Side-chain changes in a nanobody against a bacterial monooxygenase

The starting design is a nanobody (VHH) of 120 residues, which rests its CDR1 and CDR2 loops against the helices, a loop and a strand of an antibiotic biosynthesis monooxygenase from Alteromonadales. All structures here are modeled, and every verdict on binding is a prediction drawn from them, not a measurement.

Target sequence: MYCIFATITPKKEHFRDARAAILSILEPTRSETGCNQFDVHTDEEFSVLYLYEQWIDQAALKSHYEKGYTKRVFASYEHWLAKPVDIKSFTLLD

Starting design: QLQLQESGPGLVKPSETLSLTCTVSGGLIGTFGSVDGWIRQPPGKGLEWIGHIEFLRITKYNPSLENRVTISVDTSKNQFSLKLSSVTAADTAVYYCARGDEDTLEIDHRGQGTLVTVSS

Numbering runs sequentially along each chain, not by an antibody scheme. In CDR1, the binder's Leu28 lies against the target's loop residues Leu81, Lys83 and Pro84, and its Ile29 also touches that proline. The binder's Phe32 meets the target's helical residues Tyr65, Lys71 and Phe74.

In CDR2, Phe55 spans the target's Tyr65, Phe74, Val85 and Ile87, Leu56 covers target Leu61 and Tyr65, and Ile58 touches target Gln58. The binder's Arg57 hydrogen-bonds to the target's Val85 backbone and leans on its Ile87. Target Lys62 forms a salt bridge with binder Glu54 but also lies near the like charge of binder Lys60. From the framework, Thr75 touches target Pro84 and hydrogen-bonds to target Asp86. Each trial changes the best design so far, called the baseline.

In trial 1, the F55M and I58Y variant is predicted to lose much of its affinity. Methionine replaces a ring lying against the target's Tyr65 and Phe74 with a flexible chain, while tyrosine adds bulk beside target Gln58. Either could disturb the fit, but the variant cannot be placed reliably, so its contacts are unknown.

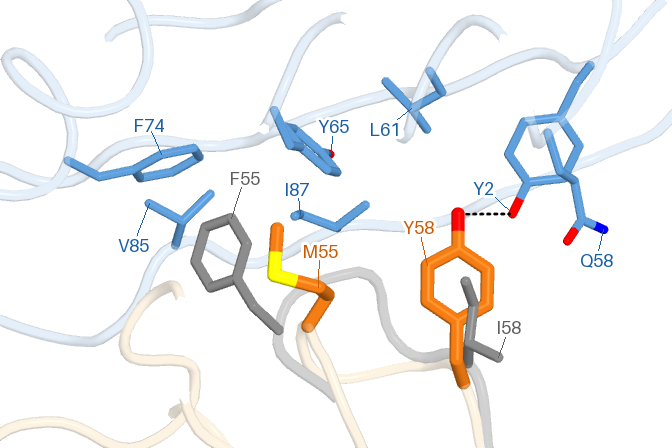
F55M and I58Y near target Gln58, Tyr65 and Phe74, with old side chains in gray, new ones in orange and target residues in blue. The close-ups each come from a single predicted structure, whose polar contacts are dashed; some don't hold up in repeat predictions, and the text doesn't count them.

Trial 2 makes L28G and L56F. Of the baseline and this variant, the better predicted binder is the baseline, by far. Glycine removes the side chain that covers the target's loop, and phenylalanine needs more room beside target Leu61 and Tyr65. No dependable pose emerges to show which matters more.

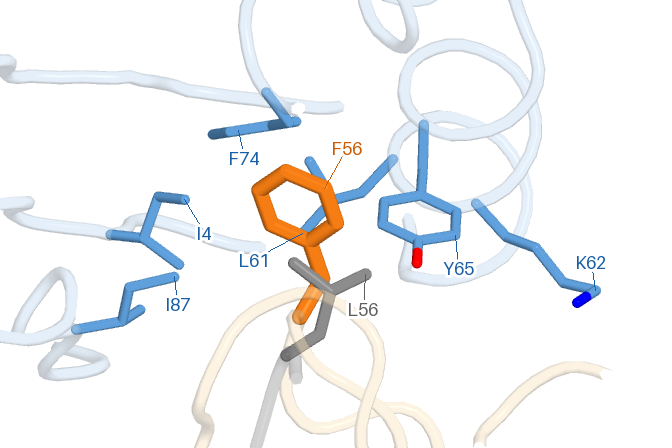
L56F beside the target's Leu61, Lys62 and Tyr65.

Trial 3 combines F32Y and F55W, a pair predicted to reduce affinity. Both original rings touch the target's Tyr65 and Phe74, and both replacements are larger and carry a polar group. Crowding of this shared surface is plausible, though the variant's placement is too uncertain to confirm it.

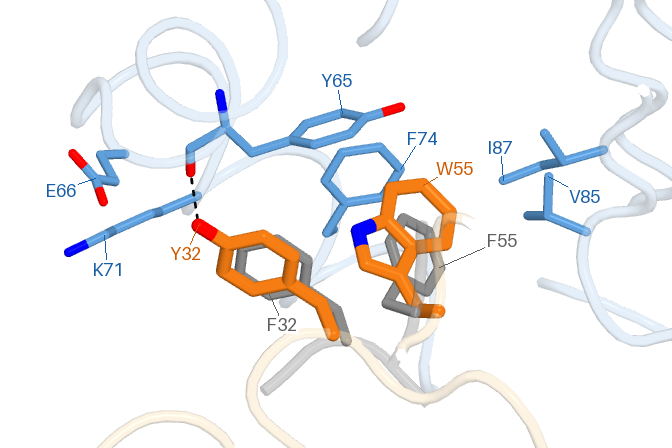
F32Y and F55W with the target's Tyr65, Lys71 and Phe74.

In trial 4, the F55Y and I58L variant is expected to lose affinity. Tyrosine brings a hydroxyl to a largely nonpolar patch, where it may lack a partner, and leucine moves the branch point beside target Gln58. The model settles on no clear arrangement, so neither change can be singled out.

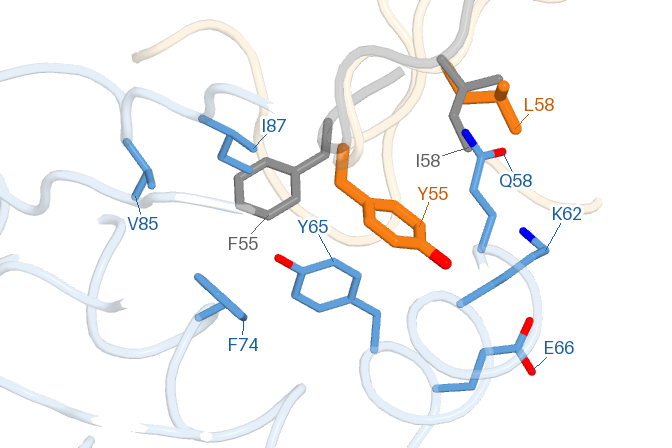
F55Y and I58L with the target's Gln58, Tyr65, Phe74 and Ile87.

Trial 5 makes F32L and L56M. Between baseline and variant, the prediction favors the variant by a wide margin. The binder's Leu32 keeps the target's Tyr65 and Phe74 while giving up Lys71, and its Met56 adds target Lys62 to Leu61 and Tyr65. Elsewhere, binder Thr31 now touches target Glu78, and the salt bridge to Lys62 passes from binder Glu54 to Glu102 in CDR3. A smaller residue at 32 and an unbranched one at 56 may let the loops settle better around the helices. Both changes enter the baseline.

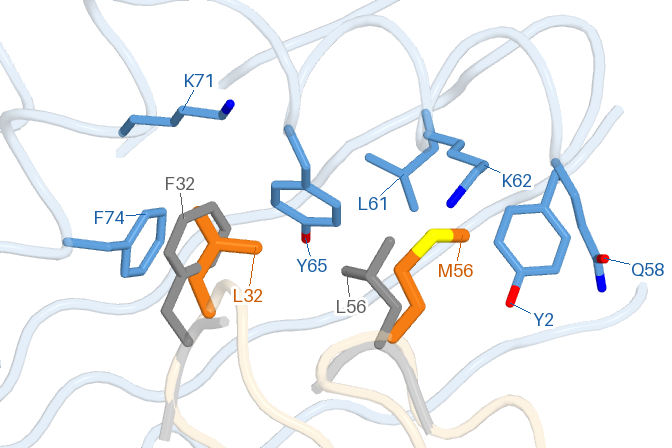
F32L and L56M among the target's Leu61, Lys62, Tyr65 and Phe74.

Trial 6, with L28K and E102R, is computed to be strongly affinity-reducing. Both changes put a positive charge near a target lysine: position 28 neighbors Lys83, and position 102 supplies the acid that pairs with Lys62. Repulsion is a reasonable inference, although there is no trustworthy pose to inspect.

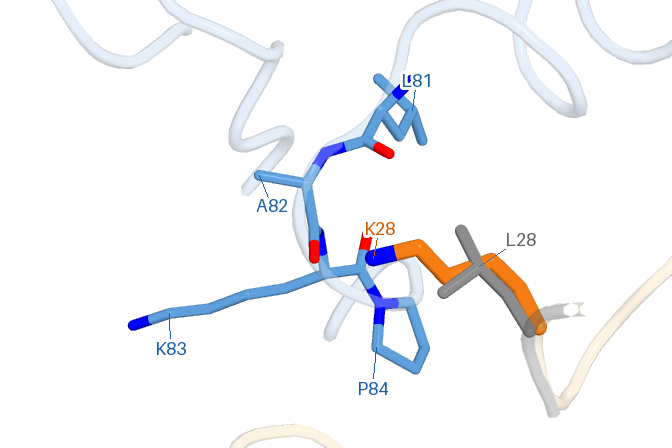
L28K near target Leu81, Lys83 and Pro84, with the variant laid onto the baseline's pose.

In trial 7, the R57I and I58Y variant is predicted to lose a great deal of affinity. The binder's Ile57 touches target Ile87 but cannot reproduce arginine's hydrogen bond to the Val85 backbone. Its Tyr58 lies against target Lys62 and Tyr65 and bonds to the Lys62 backbone, and binder Glu54 regains its salt bridge. Meanwhile, binder Met56 loses its hold on target Leu61, Lys62 and Tyr65. The new contacts apparently do not repay those given up.

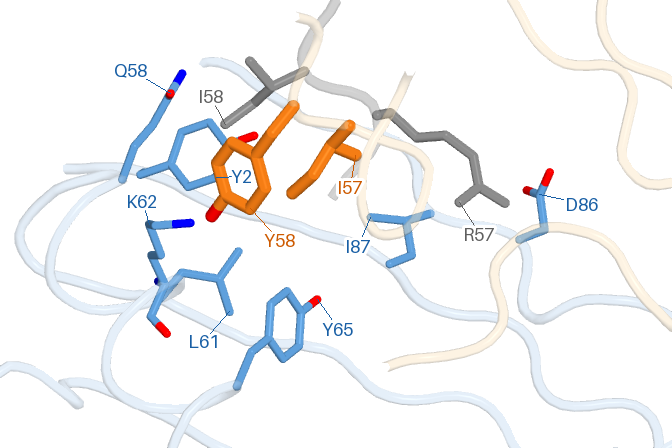
R57I and I58Y with the target's Lys62, Tyr65 and Ile87.

Trial 8 makes L28T and R57G. Of the two designs, the baseline is by far the better predicted binder. Threonine offers the target's loop less nonpolar surface, and glycine removes the side chain that bonds to target Val85. Two separate anchors may weaken at once, but the model cannot position this variant with confidence.

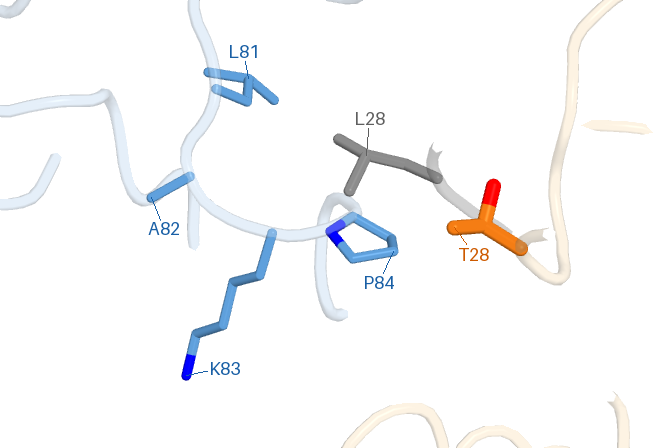
L28T beside the target's Leu81, Ala82, Lys83 and Pro84.

Trial 9 pairs I29R with F55W, and the prediction classes it as strongly affinity-reducing. Arginine puts a charge where isoleucine touches target Pro84, and tryptophan enlarges the ring facing target Tyr65 and Phe74. The resulting contacts are unresolved, so the cause remains open.

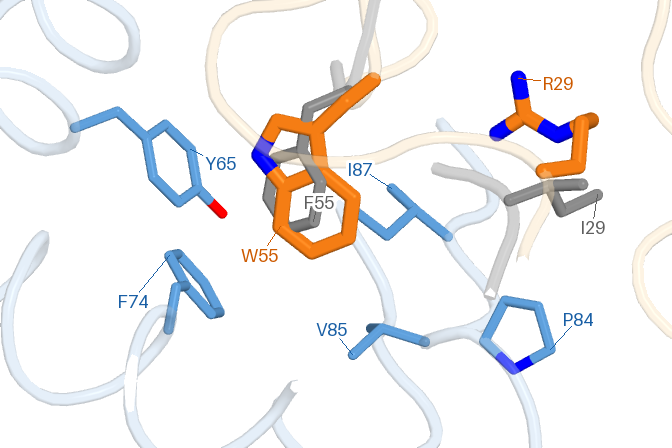
I29R and F55W with the target's Tyr65, Phe74 and Pro84.

In trial 10, the T31L and L32F variant shows a large loss of predicted affinity. The binder's Leu31 still touches target Glu78, and its Phe32 reaches target Lys71 as well as Tyr65 and Phe74. These contacts do not explain the loss. Touching more residues need not mean fitting them better.

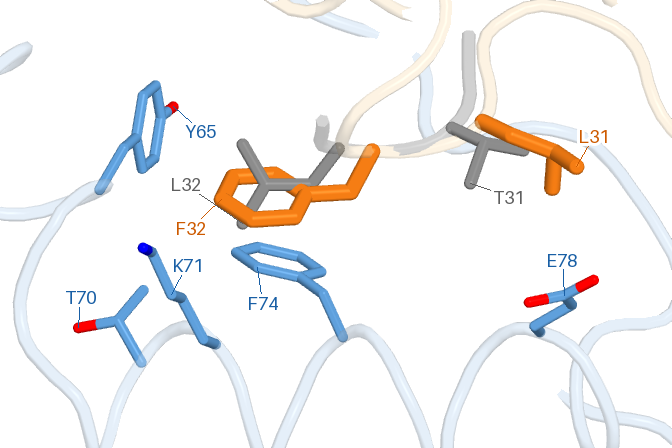
T31L and L32F with the target's Tyr65, Lys71, Phe74 and Glu78.

Trial 11 makes L28G and L32F. Set against this variant, the baseline is expected to bind far better. The changes strip the side chain from the contact with the target's loop and restore the larger ring beside its Tyr65. Each has already appeared in an unfavorable pair, and together they yield no reliable pose.

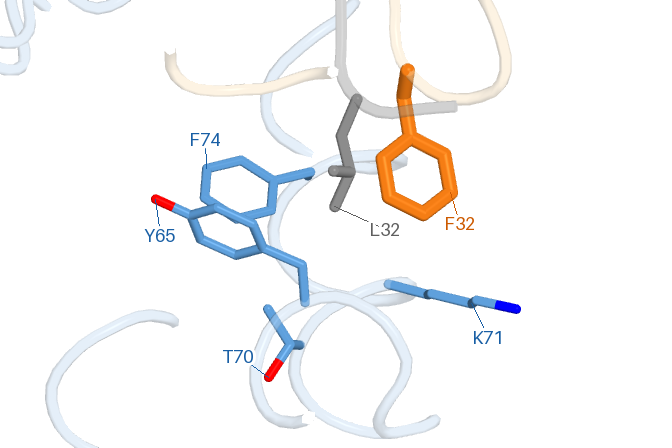
L32F beside the target's Tyr65, Thr70, Lys71 and Phe74.

Trial 12, with L28Y and I29V, is computed to be affinity-reducing. The binder's Tyr28 touches target Glu78, Lys83 and Pro84 and hydrogen-bonds to the Leu81 backbone, while its Val29 stays on Pro84. Binder Met56 gains target Gln58, but binder Thr31 loses Glu78. The tyrosine may displace its neighbor, or the smaller valine may cover the proline less well.

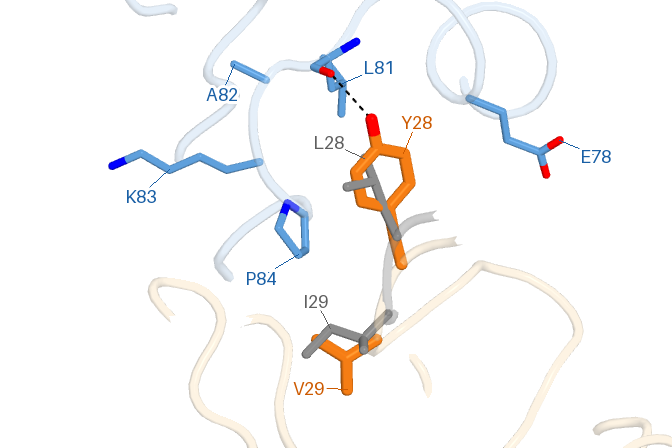
L28Y and I29V with the target's Glu78, Leu81, Lys83 and Pro84.

In trial 13, the L28Y and I29P variant is predicted to lose much of its affinity. It differs from the preceding variant only in having proline for valine, which points to proline as the source of the larger loss. Proline restricts the backbone and may distort CDR1, although no firm placement is available to show this.

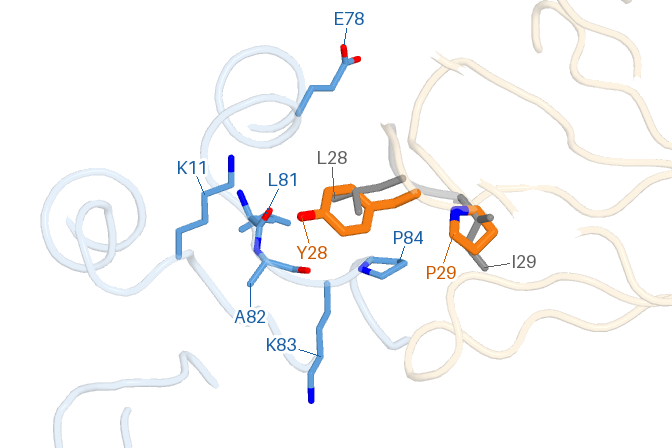
L28Y and I29P near target Glu78, Leu81 and Pro84, with the variant laid onto the baseline's pose.

Trial 14 makes I29F and T31V. Of the baseline and this variant, the better predicted binder is the variant. The binder's Phe29 remains on target Pro84 and its Val31 on target Glu78, while framework Asn78 now reaches the proline too. Aromatic rings often stack well on proline, and valine may suit the nonpolar stem of glutamate, but their contributions cannot be separated. Both changes enter the baseline.

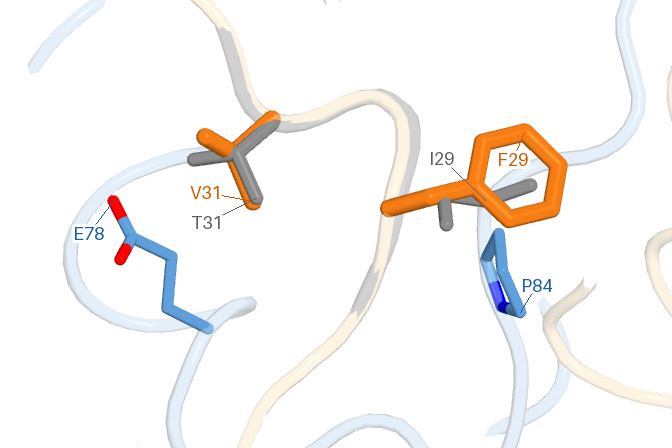
I29F and T31V with the target's Glu78 and Pro84.

Trial 15 combines L32F and M56H, a pair predicted to reduce affinity sharply. In the present baseline, Leu32 already touches target Tyr65, Lys71 and Phe74, so phenylalanine adds no partner. The binder's Met56 reaches target Tyr2, Leu61, Lys62 and Tyr65, of which the more polar histidine keeps only Tyr65. Binder Ile58 gains target Gln58, but binder Phe55 loses target Ile87. Thinner packing by CDR2 probably contributes.

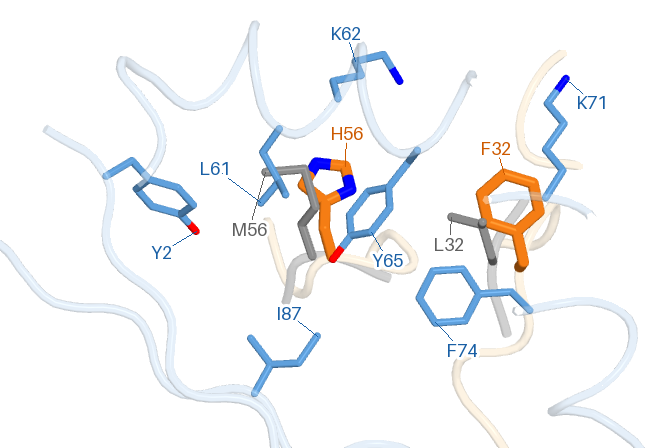
L32F and M56H among the target's Tyr2, Leu61, Lys62, Tyr65 and Phe74.

In trial 16, the F29V and L32F variant is expected to lose affinity heavily. Both positions keep their partners, and binder Phe55 gains target Val85. However, the binder's Leu28, Val31 and Asn78 lose the target's Leu81, Glu78 and Pro84, respectively. The cost seems to fall on neighbors of the changed residues.

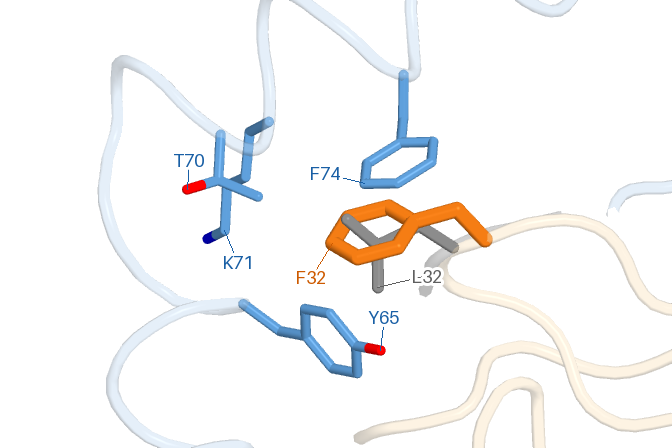
L32F with the target's Tyr65, Thr70, Lys71 and Phe74.

Trial 17 makes M56L and I58T. Between baseline and variant, the prediction favors the baseline. The binder's Leu56 retains target Leu61 and Tyr65 but misses Tyr2 and Lys62, while position 58 only grazes target Gln58 with either side chain. Losing methionine's reach is the likelier explanation, though it is not tested alone.

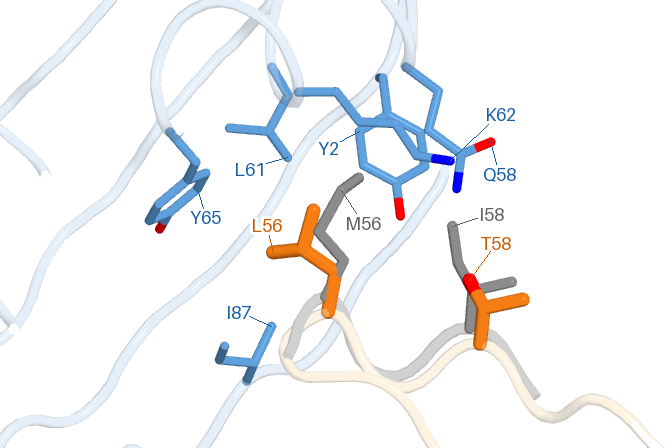
M56L and I58T with the target's Tyr2, Gln58, Leu61, Lys62 and Tyr65.

The best design overall is that of trial 14. It carries I29F, T31V, F32L and L56M, has a confidently modeled interface, and is predicted to bind far better than the starting design.

Final design: QLQLQESGPGLVKPSETLSLTCTVSGGLFGVLGSVDGWIRQPPGKGLEWIGHIEFMRITKYNPSLENRVTISVDTSKNQFSLKLSSVTAADTAVYYCARGDEDTLEIDHRGQGTLVTVSS

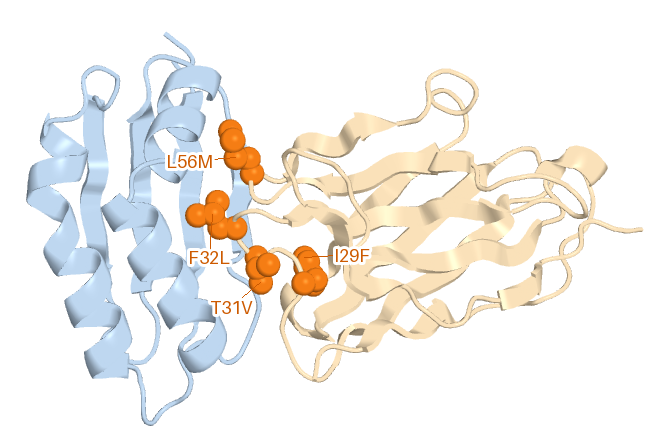
The whole final complex, with the target in pale blue, the binder in pale orange and the side chains that differ from the start as orange spheres.

For this target, the predictions favor closely fitted nonpolar side chains on two patches. At the target's loop around Pro84, they favor leucine at binder position 28 and phenylalanine at 29, supported by framework Thr75 and Asn78, with valine at 31 against target Glu78. Around the target's Tyr65 and Phe74, they favor a compact leucine at binder position 32, phenylalanine at 55 and a flexible methionine at 56. Polar links complete the modeled interface, joining the binder's Arg57, Thr75 and Glu102 to the target's Val85 backbone, Asp86 and Lys62, respectively.

Because the changes come in pairs, the cautions for single positions are tentative. The predictions disfavor shrinking the binder's Leu28, replacing its Phe55 or Arg57, putting proline at 29, and placing positive charge at 28, 29 or 102. Every return to phenylalanine at 32 accompanies a large predicted loss. Tyrosine at 28 or 58 is also disfavored even where it gains a hydrogen bond, so a new contact is best judged alongside the packing that its neighbors lose.